The target is a recombinase domain-containing protein from Aquimarina.

Target sequence: MIKPEERDSIIKIIGSKHVKKIQDHLSKNNITAPNNKPYSKTIISYILSGKRENEVIENAIIAFAHSKMLEKEKNQEIKDLLTKKHLRKT

Starting minibinder sequence: NSDEEFKRMIEWIDSLTAETLKKKKVEDIIDRAFTVPPSNLEQGEEHLKSLTRLYNILVDNGIGTEKEIEEFKENIRDYEIVYKEALAAELARQ

The two are predicted to dock like this:
């Protein structure tokens, strides 16, 4: 199950409309509810908050958050280069 | 914390009127109204009550597309399922 501190970190990383973004990610990766329906925002919210267990969805949420974190780190590196804030590394 | 997030979400839902809803995208309303699950059965009842009130305002005033209203309905159905499961689990512990 996703722990409260993990949920808070995931939400901060993903940003606004995080449940919608997770829903879209799951559908893009063909992770669907039993009738080939997208998982609802309600189900995703419960799993993200550690109130339902689903290892496949939990792992997909964590992987999505990790990819977003790496993307943000790369974008920050590019911004630093564009503004010449690399005076020296300490 | 999650309790403060839940309370703010409920307060936001309960503040919505037909007038304010006509100025909003229902898709954005759904995204926010289902973001924070309840922490206990009392909050679960409160959330379901607020969601049902909001749904009725949308339907009674013809607000939202068929797709948006169907999405709202599906989320309420799922909510009732998970809420009933939590209630059944609590009763079994008694």
């Amino acid at each position: 199950m996703i722990k409260p501190e993990e949920r808070d970190s995931i939400i901060k990383i993903i940003g606004s409309k995080h449940v919608k973004k997770i829903q879209d990610h799951l559908s893009k990766n063909n992770i669907t509810a039993p009738n080939n329906k997208p998982y609802s925002k309600t189900i995703i919210s419960y799993i993200l908050s550690g109130k339902r267990e689903n290892e496949v969805i939990e792992n997909a949420i964590i992987a999505f958050a990790h990819s977003k974190m790496l993307e943000k780190e790369k974008n920050q590196e590019i911004k630093d280069l564009l503004t010449k804030k690399h005076l020296r590394k300490t | 914390n999650s309790d403060e997030e839940f309370k703010r979400m409920i307060e936001w839902i309960d503040s919505l009127t037909a007038e304010t809803l006509k100025k909003k995208k229902v898709e954005d309303i759904i995204d926010r109204a289902f973001t924070v699950p309840p922490s206990n059965l009392e909050q679960g009842e409160e959330h379901l009550k607020s969601l049902t009130r909001l749904y009725n305002i949308l339907v009674d005033n013809g607000i939202g597309t068929e797709k948006e209203i169907e999405e709202f309905k599906e989320n309420i159905r799922d909510y009732e399922i998970v809420y009933k499961e939590a209630l059944a689990a609590e009763l079994a512990r008694q």

All structures and binding outcomes described here are computed predictions, not measurements.

What happens with N75Y, in the binder's helix 5?

Prediction: The mutant scores far below the starting design. Asn75 hydrogen-bonds to target Thr42 and the backbone of target Lys41, whereas with tyrosine the binder cannot be placed reliably. The ring is probably too bulky for this close polar fit.

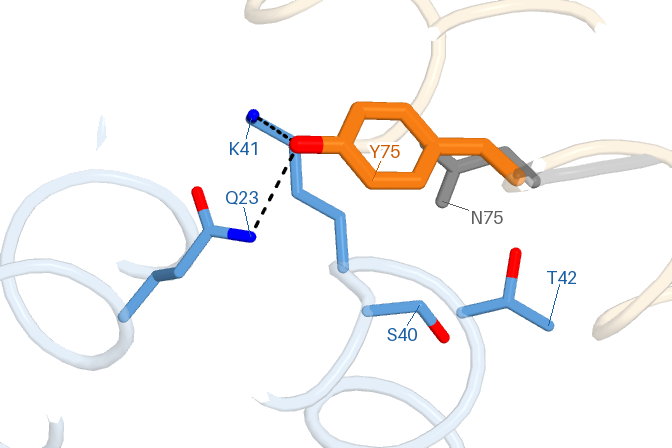
N75Y, with the old side chain gray, the new one orange and target Gln23, Ser40, Lys41 and Thr42 blue. Throughout, dashed lines are the polar contacts of just the one model drawn; the text follows the consensus of the predictions, so the two can differ.

How does the neighboring substitution E74Y fare?

Prediction: It comes out ahead and becomes the working design. Glu74 only grazes target Lys37, while Tyr74 rests against target Lys37 and Ser40 and hydrogen-bonds to the backbone of target Pro38. Binder Asp78 also settles against Ser40. These gains appear to outweigh the contact lost between binder Asp31 and target Lys20.

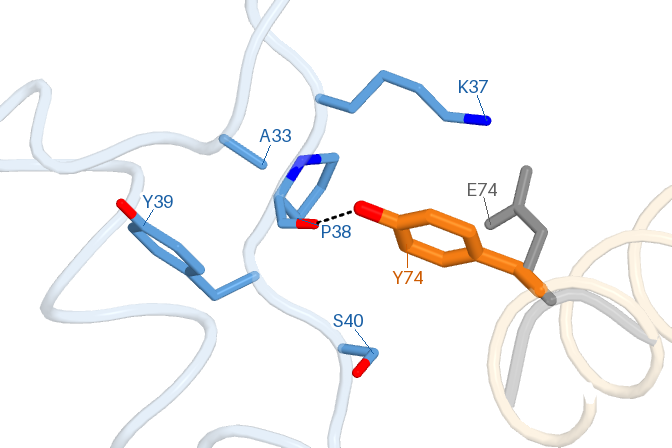
E74Y beside target Lys37, Pro38 and Ser40.

What does F34Q do in helix 3?

Prediction: It is expected to diminish binding. A hydrogen bond from the Phe34 backbone to target Ser45 gives way to one from Gln34 to target Thr42. New bonds form to target Lys51, but binder Asn75 loses its bonds to the target backbone and binder Glu5 its salt bridge to target Arg7, apparently a poor trade.

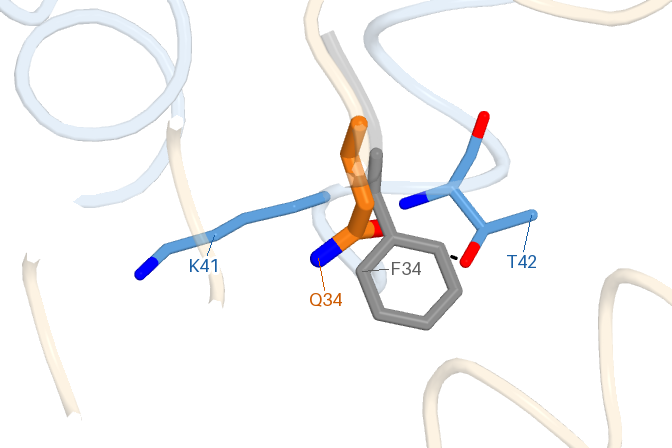
F34Q with target Lys41 and Thr42.

How does D78H, in helix 5, compare with the working design?

Prediction: The calculation strongly disfavors it. Asp78 hydrogen-bonds to target Ser40 and sits against target Thr42 and Ile43. The mutant has no dependable bound arrangement, suggesting that a small carboxylate fits here better than a ring.

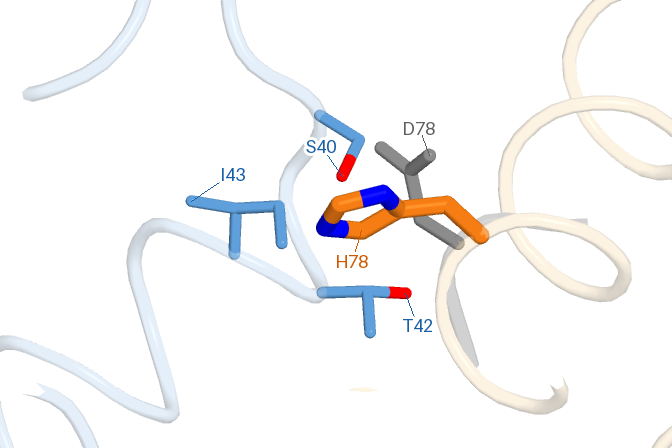
D78H overlaid on the earlier design's pose, with target Ser40, Thr42 and Ile43.

What follows from D31Q, in helix 3?

Prediction: This mutant falls far behind. Asp31 lies against target Lys41, and with glutamine the binder's placement becomes uncertain. Negative charge probably matters beside this lysine-rich patch.

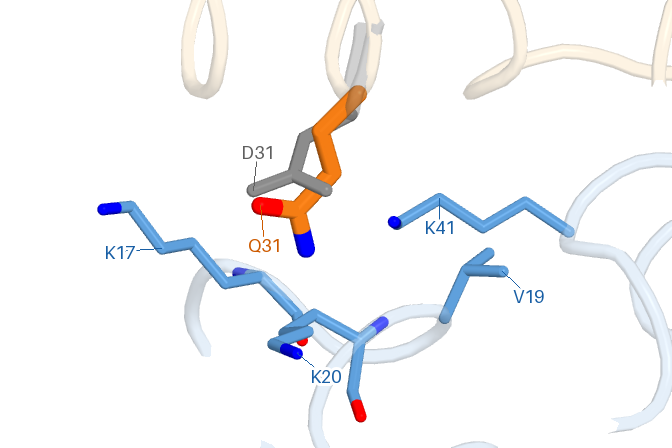
D31Q overlaid on the earlier design's pose, with target Lys17, Lys20 and Lys41.

What about I30E, one residue earlier?

Prediction: It scores about level, so Ile30 stays. Isoleucine only brushes target Lys41, while glutamate forms a salt bridge with it. However, binder Glu71 loses its own bridge to that lysine and binder Asp31 its packing there, so the new pairing may merely replace existing ones.

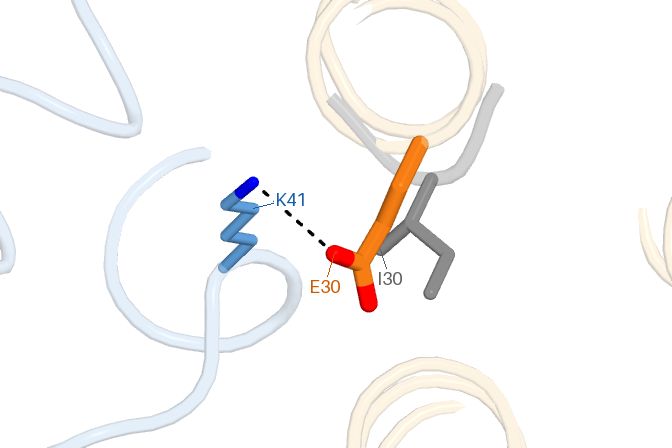
I30E next to target Lys41.

And I30Y, at the same position?

Prediction: It is expected to diminish binding sharply. Although Ile30 hardly engages target Lys41, tyrosine leaves no trustworthy model of the complex. The contacts do not explain this, though the ring may be too large.

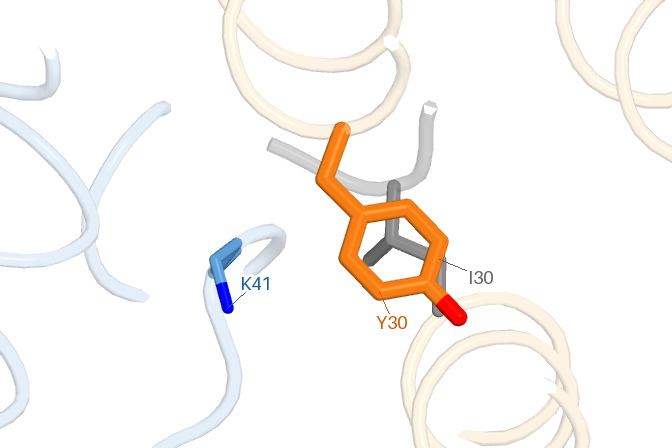
I30Y next to target Lys41.

What is the effect of Y74N, in helix 5?

Prediction: The mutant scores far below the working design. Tyrosine's contacts with target Lys37, Pro38 and Ser40 disappear, and asparagine finds no stable partner. It is presumably too short to reach across this target loop.

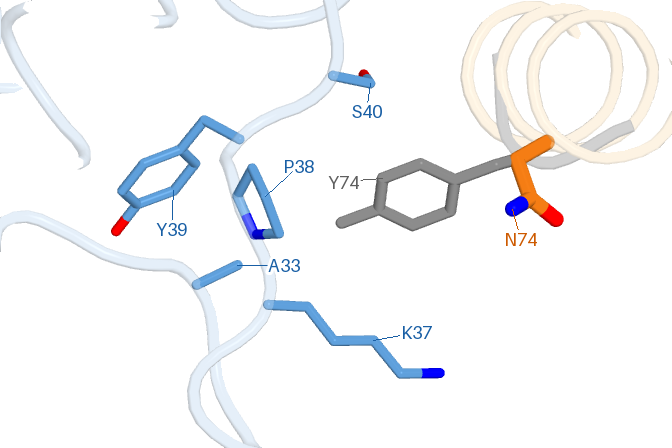
Y74N beside target Lys37, Pro38 and Ser40.

How does T35K fare, in the loop after helix 3?

Prediction: It comes out behind. Thr35 skims target His18, Val19 and Ser45, while Lys35 leans on His18 and bonds to Ser45 through its own backbone. These closer contacts do not account for the drop, but positive charge may be unwelcome on so basic a target.

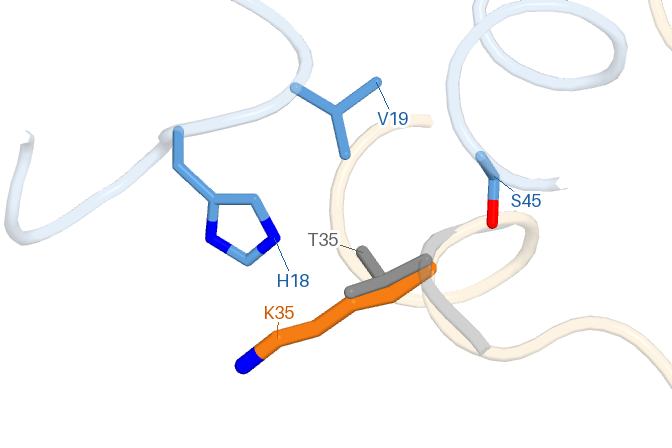
T35K with target His18, Val19 and Ser45.

What does D31W do, back in helix 3?

Prediction: It is heavily disfavored. Tryptophan keeps aspartate's contact with target Lys41 and adds target Lys17, while binder Glu27 meets target Lys20. As with glutamine, the negative charge is gone, and extra packing seems unable to replace it.

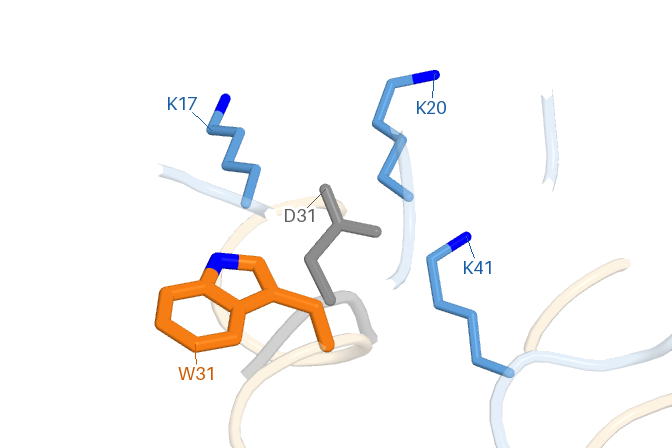
D31W among target Lys17, Lys20 and Lys41.

What happens with E85R, in helix 5?

Prediction: The mutant lands far behind. Glu85 forms a salt bridge with target Arg52, and with arginine no convincing complex emerges. Repulsion between like charges is the likely cause.

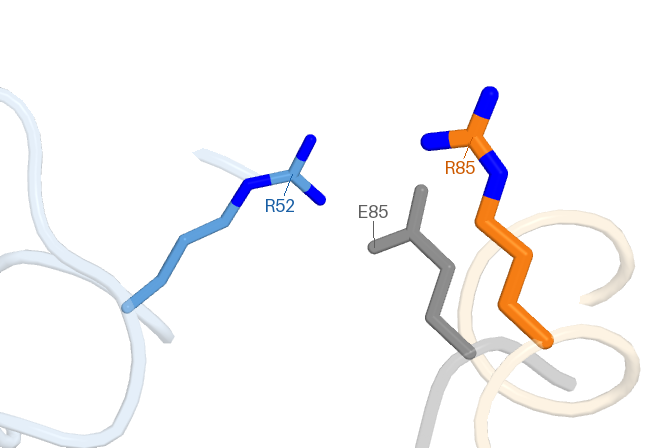
E85R with target Arg52.

How does the loop substitution P37V compare?

Prediction: It is expected to boost binding and joins the working design. Pro37 lies against target Ser45, Tyr46, Ser49 and Lys51, and valine retains Ser45 and Tyr46. The contacts do not explain the gain, but valine may free the loop's backbone while preserving nonpolar packing.

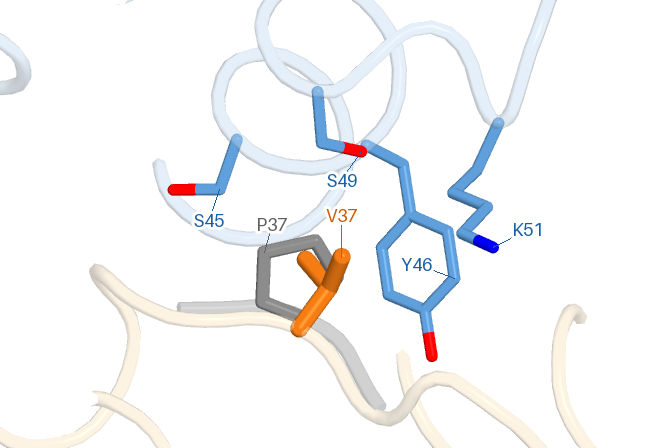
P37V with target Ser45, Tyr46, Ser49 and Lys51.

What does N75D change in helix 5?

Prediction: The result is about even, and Asn75 is kept. Aspartate preserves part of asparagine's hydrogen bonding to target Lys41 and Thr42 and adds a salt bridge to Lys41. Elsewhere, helix 3 gains contacts with target Lys17 and Lys20 while helix 5 loses some with target Ile43 and Tyr46, plausibly balancing out.

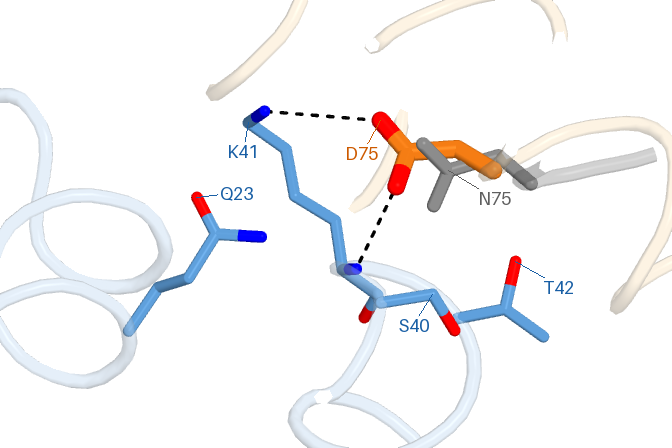
N75D near target Ser40, Lys41 and Thr42.

What about Y74I, next door?

Prediction: It scores far below the working design. Where tyrosine spans target Lys37, Pro38 and Ser40, isoleucine scarcely reaches Ser40, and binder Asp78 stops packing against that serine. Nonpolar character alone seems no substitute for tyrosine's reach and hydroxyl.

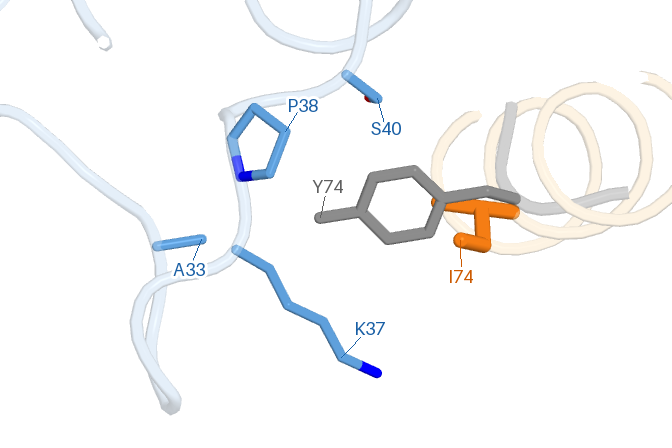
Y74I beside target Lys37, Pro38 and Ser40.

How does T35L fare in the loop?

Prediction: It roughly ties and is not carried forward. Both residues hydrogen-bond to target Ser45 through their backbone, an interaction that needs no particular side chain.

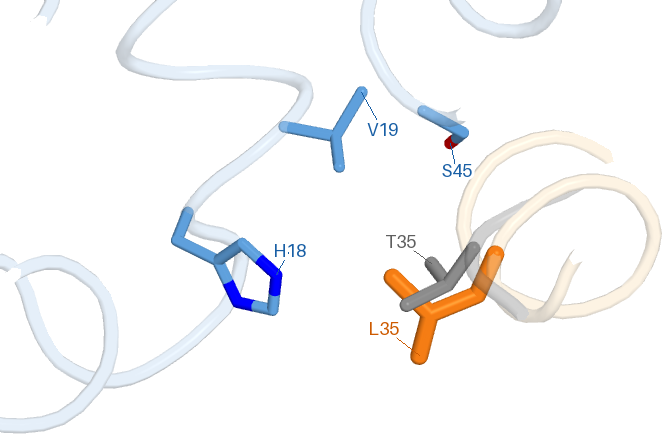
T35L with target His18, Val19 and Ser45.

What follows from Y79A, in helix 5?

Prediction: The calculation favors it, making this the working design. Tyr79 presses against target Thr42 and Tyr46, whereas alanine only just meets Thr42. Lost contact does not itself explain a gain, but a smaller residue may let the surrounding interface seat more comfortably.

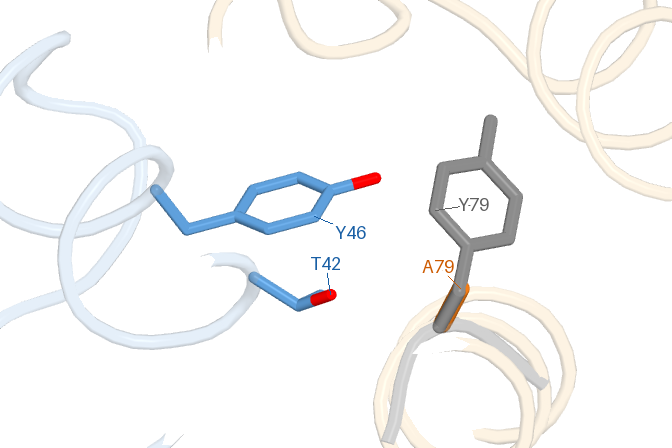
Y79A with target Thr42 and Tyr46.

What is the effect of T35S in the loop?

Prediction: Computed binding is about unchanged, so Thr35 remains. Serine gives up the backbone hydrogen bond to target Ser45 and makes only glancing contacts. Binder Asp31 gains a bond to the backbone of target Lys20, which may compensate.

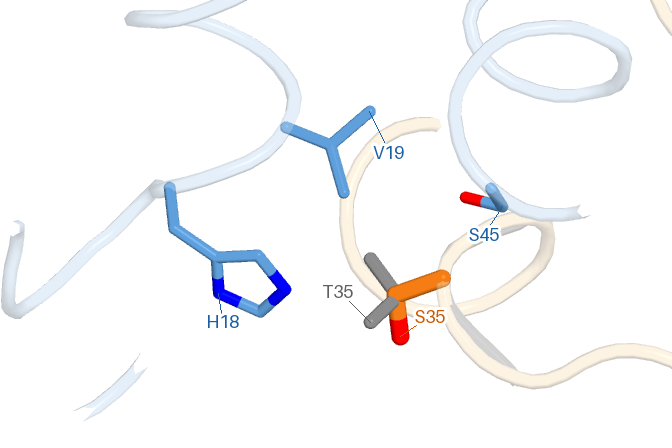
T35S with target His18, Val19 and Ser45.

How does A79S compare in helix 5?

Prediction: It comes out about level, and Ala79 stays. Serine turns a faint contact with target Thr42 into a hydrogen bond, while binder Pro38 slips away from target Tyr46. Small size seems to matter more here than polarity.

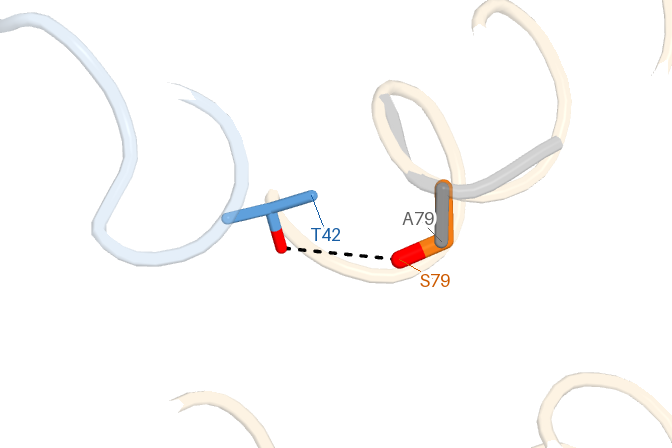
A79S beside target Thr42.

What does I30L do in helix 3?

Prediction: It makes little difference and is not adopted. Leucine, like isoleucine, only brushes target Lys41, consistent with an exchange of similar side chains at the interface's edge.

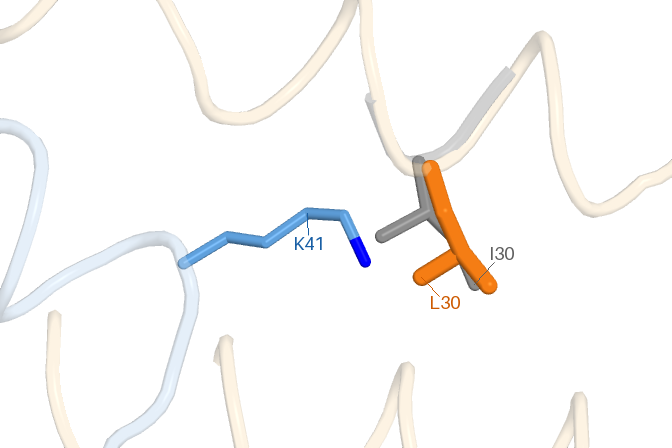
I30L next to target Lys41.

The best design overall carries E74Y, P37V and Y79A. It comes out far ahead of the start in the prediction, with a confidently modelled interface.

Final sequence: NSDEEFKRMIEWIDSLTAETLKKKKVEDIIDRAFTVVPSNLEQGEEHLKSLTRLYNILVDNGIGTEKEIEEFKYNIRDAEIVYKEALAAELARQ

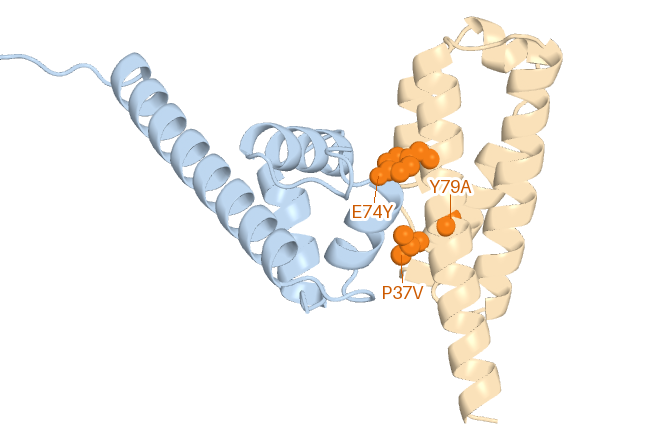
The final complex, with the target pale blue, the binder pale orange and the side chains changed by E74Y, P37V and Y79A as orange spheres.

The predictions favor a binder whose helix 5 fits closely along the target from Lys37 to Ile43. That calls for tyrosine at binder position 74 to pack and hydrogen-bond, compact asparagine or aspartate at 75, aspartate at 78 and a small alanine or serine at 79. They also favor acidic side chains facing the target's basic ones, notably binder Asp31 by target Lys41 and binder Glu85 by target Arg52. Near target Ser45 and Tyr46, the preferred binder residues are Phe34 and Val37.

Binder position 30 tolerates isoleucine, leucine or glutamate, and 35 tolerates threonine, leucine or serine. The calculations argue against the rings tried at 30, 31, 75, 78 and 79, glutamine at 31 or 34, shorter side chains at 74, and positive charge at 35 or 85.